Side-chain swaps in a minibinder against a two-component response regulator

The target, a two-component system response regulator from the Bacteroidota/Chlorobiota group, or possibly one domain of it: MKPGSRILIVDDNDDFRFMLATALQNHGYLVTEAADGEEALTKLKTTNNDMAIVDLDMPKLNGLALSKKVKDAAPDFPIIMVTGYAQFYSAAEILSVGVDAFLQKPVPMEKLLDVINRM

The starting design, a minibinder of 92 residues: MSVDDVFDDFIDFLKDVMKDKKYAKKAEEILKKAEKLKKSKDKLKAAQKAIDLAMDLGQFVLINGKEEKYLKKLIELLKDFSKQYKKLKAAN

Backbone model:
Amino acid sequence: MKPGSRILIVDDNDDFRFMLATALQNHGYLVTEAADGEEALTKLKTTNNDMAIVDLDMPKLNGLALSKKVKDAAPDFPIIMVTGYAQFYSAAEILSVGVDAFLQKPVPMEKLLDVINRM
Amino acid sequence: MSVDDVFDDFIDFLKDVMKDKKYAKKAEEILKKAEKLKKSKDKLKAAQKAIDLAMDLGQFVLINGKEEKYLKKLIELLKDFSKQYKKLKAAN
Repeated sequence: MKPGSRILIVDDNDDFRFMLATALQNHGYLVTEAADGEEALTKLKTTNNDMAIVDLDMPKLNGLALSKKVKDAAPDFPIIMVTGYAQFYSAAEILSVGVDAFLQKPVPMEKLLDVINRM
Repeated sequence: MSVDDVFDDFIDFLKDVMKDKKYAKKAEEILKKAEKLKKSKDKLKAAQKAIDLAMDLGQFVLINGKEEKYLKKLIELLKDFSKQYKKLKAAN
């Protein structure tokens, strides 16, 4: 993804979401924010997003189900999954979604930008 | 306020965070990078990289102790660096 692309961030933690949005914006990306899966689906229908970063560490937000729903409708839509608890997700769960990257937090901004740039 | 003033604030904060054993190693690593960035001639790039450093420390805090005092300060610093970045970019 080139600078100027629009990235949807889905994360229920306001501090993480704000900090990540600020960092991405200062690298030239447009940012759409959602605090849960329902808001994310609404934003995907109402705003032209080029990719999403989806956090899985939310008990109320099923980031796997959200990502699968998006991939079922648009298989080429790039999704990066992030989690602080990567060891708790099976390879089968992640593979069944077809996501483009699965990253364990903390994800250094240099690494995250490298992954984004390859999409 | 200048980008150098924001760097001084960030550096002072990192020195305080270093006193906390939980974060001392990470804060020292980031402090060394922040001091180097403050001396850089490319102030636009330096501000951008400082935002990235603040985000990296913020993630580390969120995973470990989630201390409100550190998160509040990091958010303030991110806002201040972002203002300086936009100001410097507009001057190009």

The site on the target combines a helical stretch from Asp15 to His27 with the Lys105 to Pro108 loop and the nearby helical residues Met109 and Leu113. The binder meets it with its third and fourth helices, setting its Met55 among the target's Phe16, Met19, Leu20, Ala23 and Met109. Every structure, gain, loss and tie described here is computed rather than measured. Each trial makes one or two swaps in the template, the best binder so far, and is compared with it.

Trial 1, Gln48Glu in the third helix, ranks far lower than the starting design. The glutamine hydrogen-bonds to the backbone of target Asn26 and rests against His27. Glutamate keeps only the His27 contact, and binder Ser82 also loses its hydrogen bond to Asn26. A likely cause is that a carboxylate, unlike an amide, cannot donate a hydrogen bond to a backbone carbonyl.

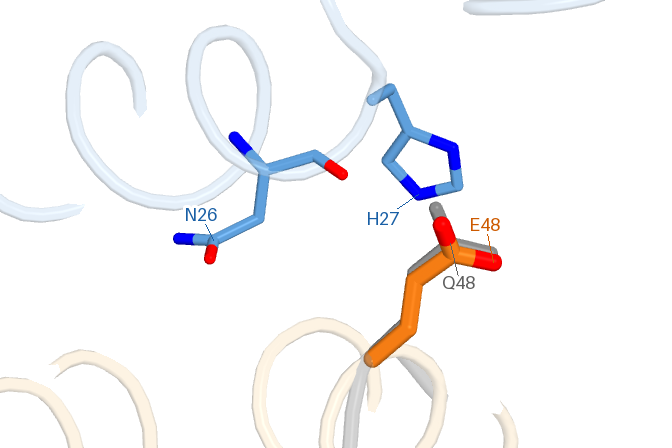
Gln48Glu, with the old side chain in gray, the new one in orange and target Asn26 and His27 in blue. Only one of the repeated predictions is pictured each time, with dashes for its possible hydrogen bonds; the text goes by what most predictions agree on, which may be fewer bonds.

Trial 2 makes Ile51Leu, also in the third helix, and predicted affinity holds about level. Both side chains lie against target Thr22, Ala23 and Asn26, so either branching pattern seems to fit. Binder Ile75 picks up target Met19, while the Ser82 hydrogen bond disappears without evident net cost. The template keeps isoleucine.

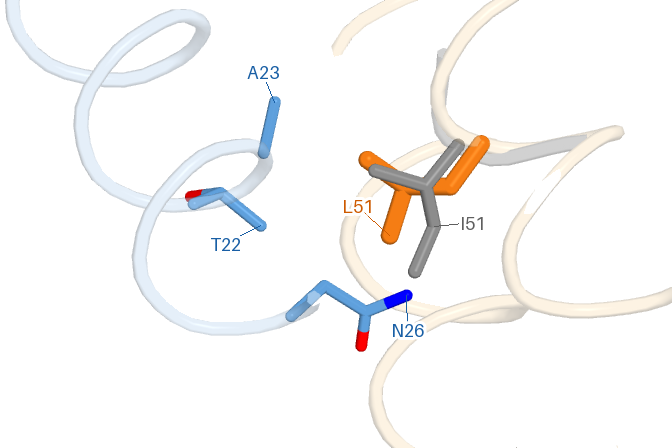
Ile51Leu beside target Thr22, Ala23 and Asn26.

Trial 3 pairs Asp52Leu in the third helix with Leu78Met in the fourth, for a predicted loss. Leu52 still touches target His27 and Met109 and reaches Leu113, but gives up the aspartate's hydrogen bond to His27. Met78 covers target Met19 and Thr22 as leucine does. The missing polar bond is the more obvious suspect, though this pair cannot separate the swaps.

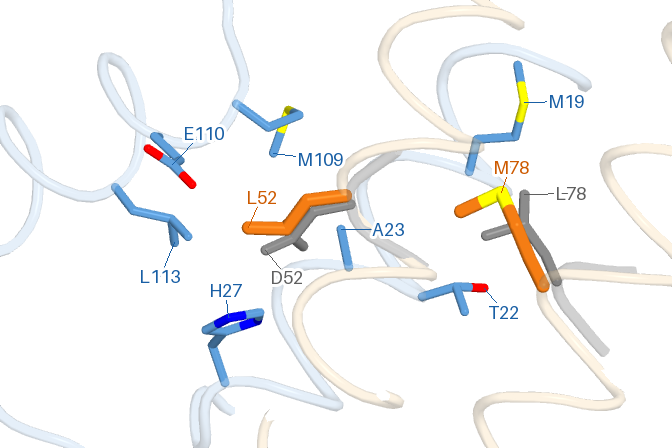
Asp52Leu and Leu78Met among target residues including Met19, Thr22, His27, Met109 and Leu113.

With Leu78Arg and Ser82Tyr, trial 4 is predicted to bind far worse. In the template, Leu78 sits on target Met19 and Thr22, and Ser82 bonds to Asn26. The variant has no reliable modelled placement, so its contacts are unknown. A charge on a largely nonpolar patch or a bulky ring in a serine's space could each disturb the fourth helix's fit.

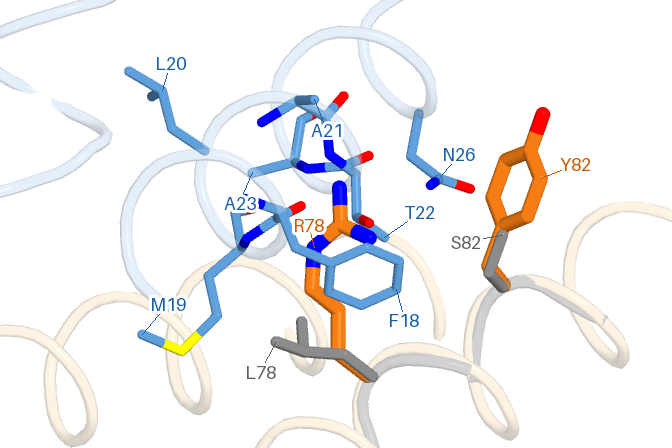
Leu78Arg and Ser82Tyr laid onto the template's pose, near target Met19, Thr22 and Asn26.

In trial 5, Gln59Met and Tyr85Leu go in together, and predicted affinity falls. Met59 keeps the glutamine's contacts with target Phe16, Pro106 and Val107 and adds Lys105, but lacks its hydrogen bond to the Val107 backbone. In the fourth helix, Leu85 only grazes target Asn26, whose backbone the tyrosine bonds to. Binder Gln48, Ile51 and Ser82 also shed contacts. Either swap could be responsible.

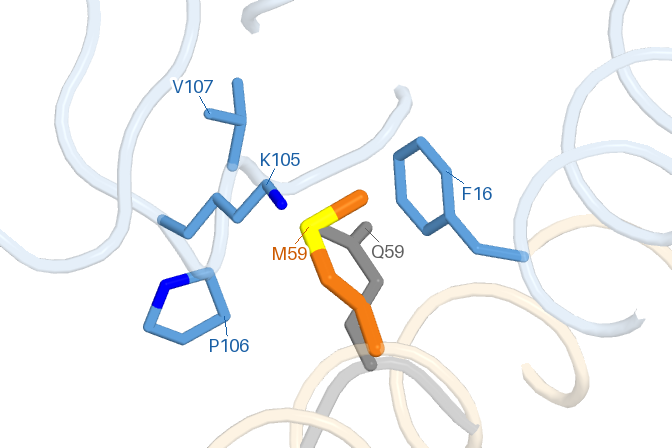
Gln59Met with target Phe16, Lys105, Pro106 and Val107.

Trial 6 combines Ile51Asn with Ile75Leu and ranks far lower. The template's Ile51 lies across target Thr22, Ala23 and Asn26, and its Ile75, in the fourth helix, meets Asp15 and Phe18. The variant cannot be placed with confidence. Since leucine is tolerated at 51, that position may need a nonpolar side chain, but the swap at 75 may contribute too.

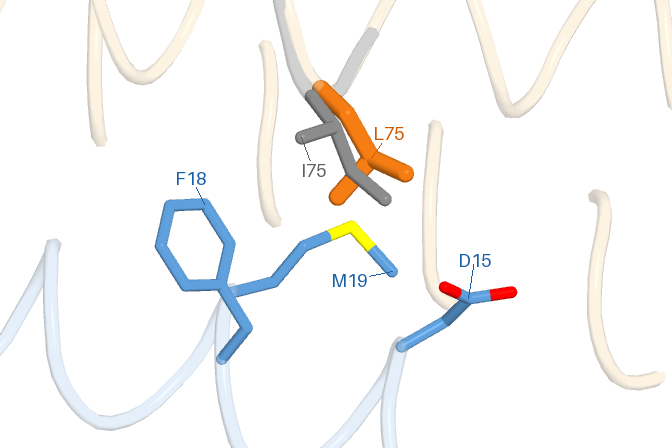
Ile75Leu near target Asp15, Phe18 and Met19.

Trial 7 combines Ile63Ala with Tyr85Phe and ranks higher. Ile63, in the third helix, leans on target Lys105 and Pro106, whereas alanine hardly reaches Pro106. Phe85 stays against target Asn26 but has no hydroxyl to bond to its backbone, and binder Leu62 loses touch with target Met19. The contacts only shrink, so they do not explain the gain. Both swaps enter the template.

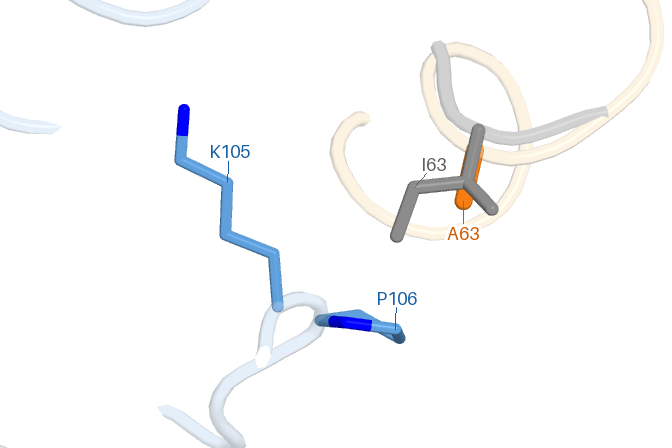
Ile63Ala next to target Lys105 and Pro106.

Asp52Ser and Ile75Ala, in trial 8, are predicted to diminish binding sharply. They shorten the side chain that bonds to target His27 and the one that covers Asp15 and Phe18. No dependable pose emerges, perhaps because two separate parts of the interface are weakened at once.

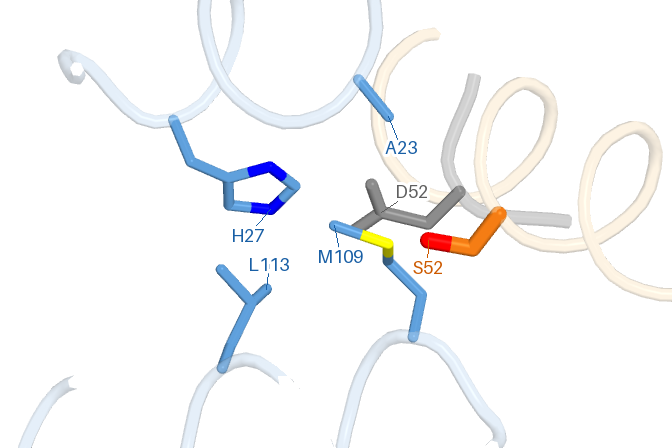
Asp52Ser with target Ala23, His27, Met109 and Leu113.

Trial 9 brings Gln48Ser and Leu71Trp, and the result is a large predicted loss. In the fourth helix, tryptophan settles against target Asp15 and Met19, which Leu71 only brushes. Ser48, however, scarcely reaches target Asn26 and His27, and the hydrogen bonds to Asn26 from binder positions 48 and 82 both vanish. The resemblance to trial 1 suggests that position 48 needs glutamine's length and amide, although the tryptophan may carry its own cost.

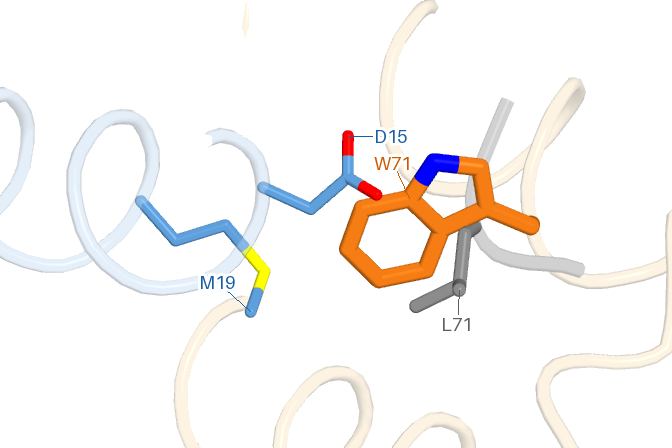
Leu71Trp beside target Asp15 and Met19.

Trial 10, Asp56Lys alone in the third helix, is predicted to bind worse. The aspartate hydrogen-bonds to the backbone of target Met109, while lysine finds no lasting partner on the target. A carboxylate can accept a bond from a backbone NH and a charged amine cannot, which probably accounts for the drop.

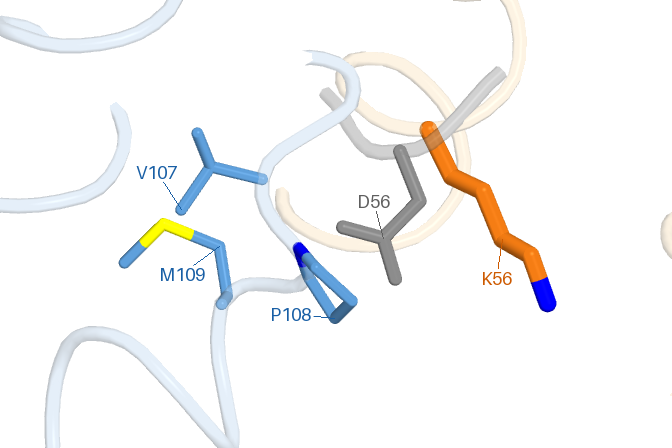
Asp56Lys near target Val107, Pro108 and Met109.

Trial 11 makes Gln59Thr and Ile75Tyr, and predicted affinity falls steeply. The modelled complex is too uncertain to show new contacts. Threonine may be too short to reproduce the glutamine's bond to the target Val107 backbone, and tyrosine may crowd target Asp15 and Phe18 where isoleucine fits.

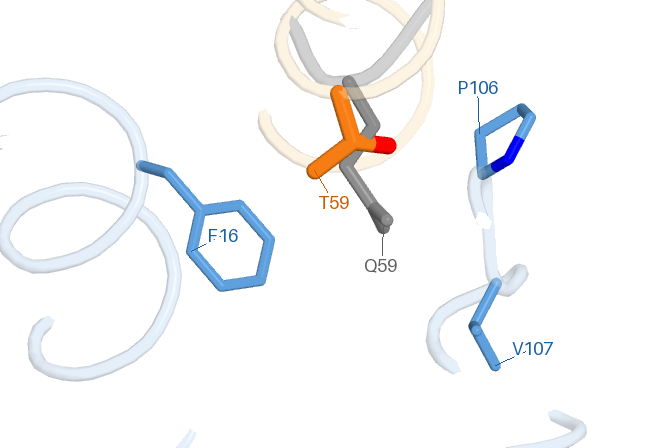
Gln59Thr with target Phe16, Pro106 and Val107.

Trial 12, Leu78Met by itself, is predicted to boost binding. Old and new side chains both touch target Met19 and Thr22, so the contacts offer no clear reason, though flexible, unbranched methionine may fit that surface more closely. Met78 joins the template. The result also points to Asp52Leu as the harmful swap in trial 3, although the template has changed since then.

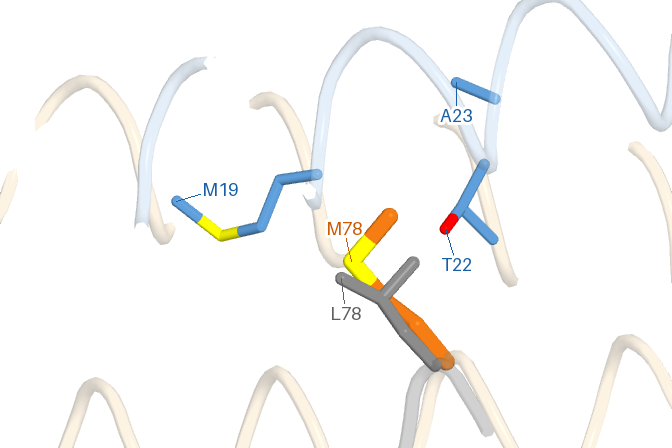
Leu78Met against target Met19, Thr22 and Ala23.

With Asp52Val and Gln59Phe, trial 13 ranks far lower. Neither new side chain can form the hydrogen bonds that the old ones make to target His27 and the Val107 backbone, and the variant has no trustworthy pose. As in trials 3 and 5, hydrophobic surface seems a poor substitute for these polar groups.

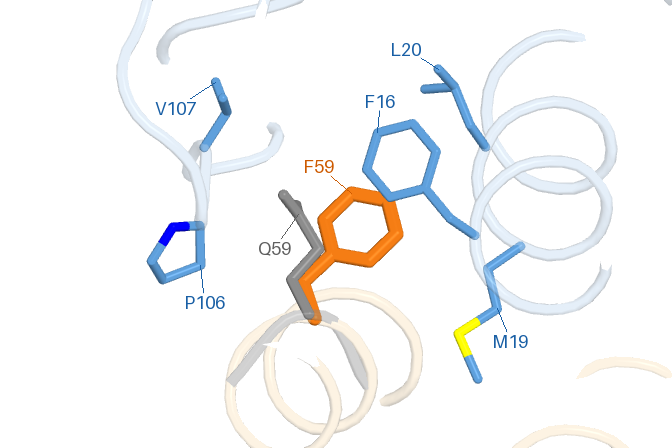
Gln59Phe among target Phe16, Met19, Leu20, Pro106 and Val107.

Trial 14 makes Ile75Lys and Phe85Arg, and predicted affinity rises. Lysine keeps the isoleucine's contacts with target Asp15, Phe18 and Met19 and adds a salt bridge to Asp15. Where Phe85 simply rests on target Asn26, arginine, a long side chain rich in donors, hydrogen-bonds to both its backbone and its side chain. Binder Leu71 also closes on target Asp15. Both swaps are carried forward, though this trial cannot divide the credit.

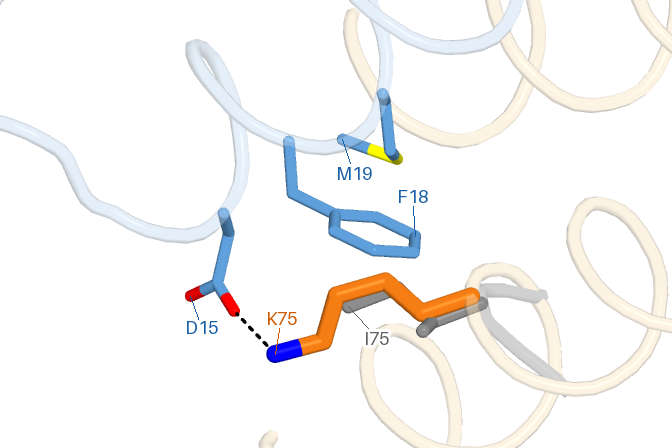
Ile75Lys with target Asp15, Phe18 and Met19.

Trial 15 reverses one of them with Lys75Ile and ranks about the same. Isoleucine retains the contacts with target Asp15, Phe18 and Met19 and loses only the salt bridge. That bridge thus appears to add little, leaving Arg85 as the likely source of the previous gain. The template keeps Lys75.

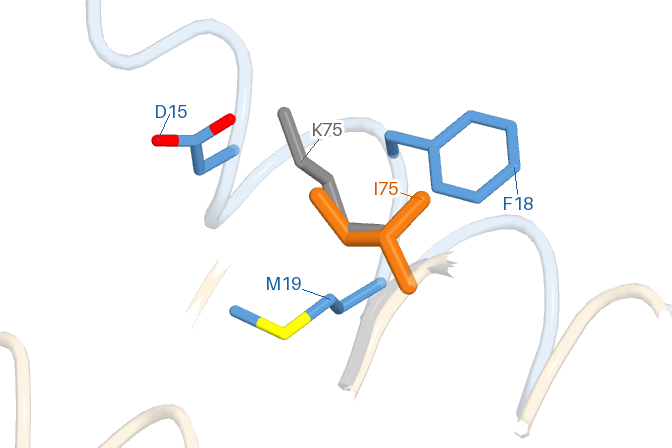
Lys75Ile with target Asp15, Phe18 and Met19.

Met78Leu and Ser82Glu, in trial 16, give a large predicted loss. Leu78 touches target Met19 and Thr22 as methionine does, but Glu82 drops the serine's bond to Asn26 and makes no stable contact in its place. Binder Gln48 rearranges its bonding to target Asn26 and leaves His27, and binder Ile51 parts from target Thr22. Undoing trial 12 presumably costs something, and a larger, charged residue at 82 may unsettle the group around Asn26.

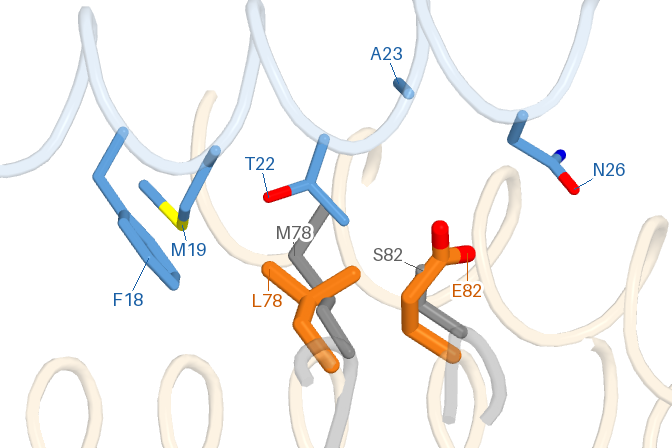
Met78Leu and Ser82Glu beside target Phe18, Met19, Thr22, Ala23 and Asn26.

The best design overall is the template from trial 14, which differs from the start by Ile63Ala, Ile75Lys, Leu78Met and Tyr85Arg. It ranks far higher than the starting design, and its interface is predicted with confidence.

Its sequence: MSVDDVFDDFIDFLKDVMKDKKYAKKAEEILKKAEKLKKSKDKLKAAQKAIDLAMDLGQFVLANGKEEKYLKKLKELMKDFSKQRKKLKAAN

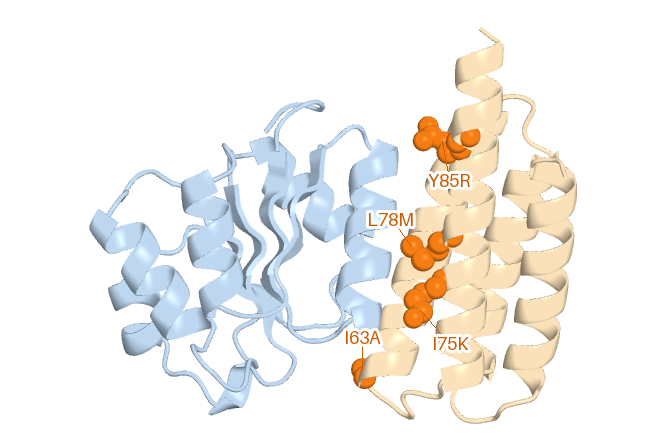
The final complex, with the target in pale blue, the binder in pale orange and the side chains that differ from the start as orange spheres.

Against this target, the predictions favor a nonpolar center bordered by well-matched hydrogen bonds. In the center, binder Met55 and Leu62, neither of which is varied, cover the area around target Phe16. Isoleucine or leucine serves at 51, and methionine is preferred to leucine at 78. At the border, the favored binder residues are Gln48 for the target's Asn26 backbone, Asp52 for His27, Asp56 for the Met109 backbone and Gln59 for the Val107 backbone, with a small Ser82 and a long donor, Arg85, also engaging Asn26. The evidence for 52, 59 and 82 comes only from paired swaps. Position 75 accepts isoleucine or lysine over target Asp15 and Phe18, and 63 can be as small as alanine.

The predictions disfavor glutamate at 48 and charge reversal at 56. Paired swaps also argue against shortened or hydrophobic replacements at 48, 52 and 59, a polar residue at 51, arginine at 78 and larger side chains at 82.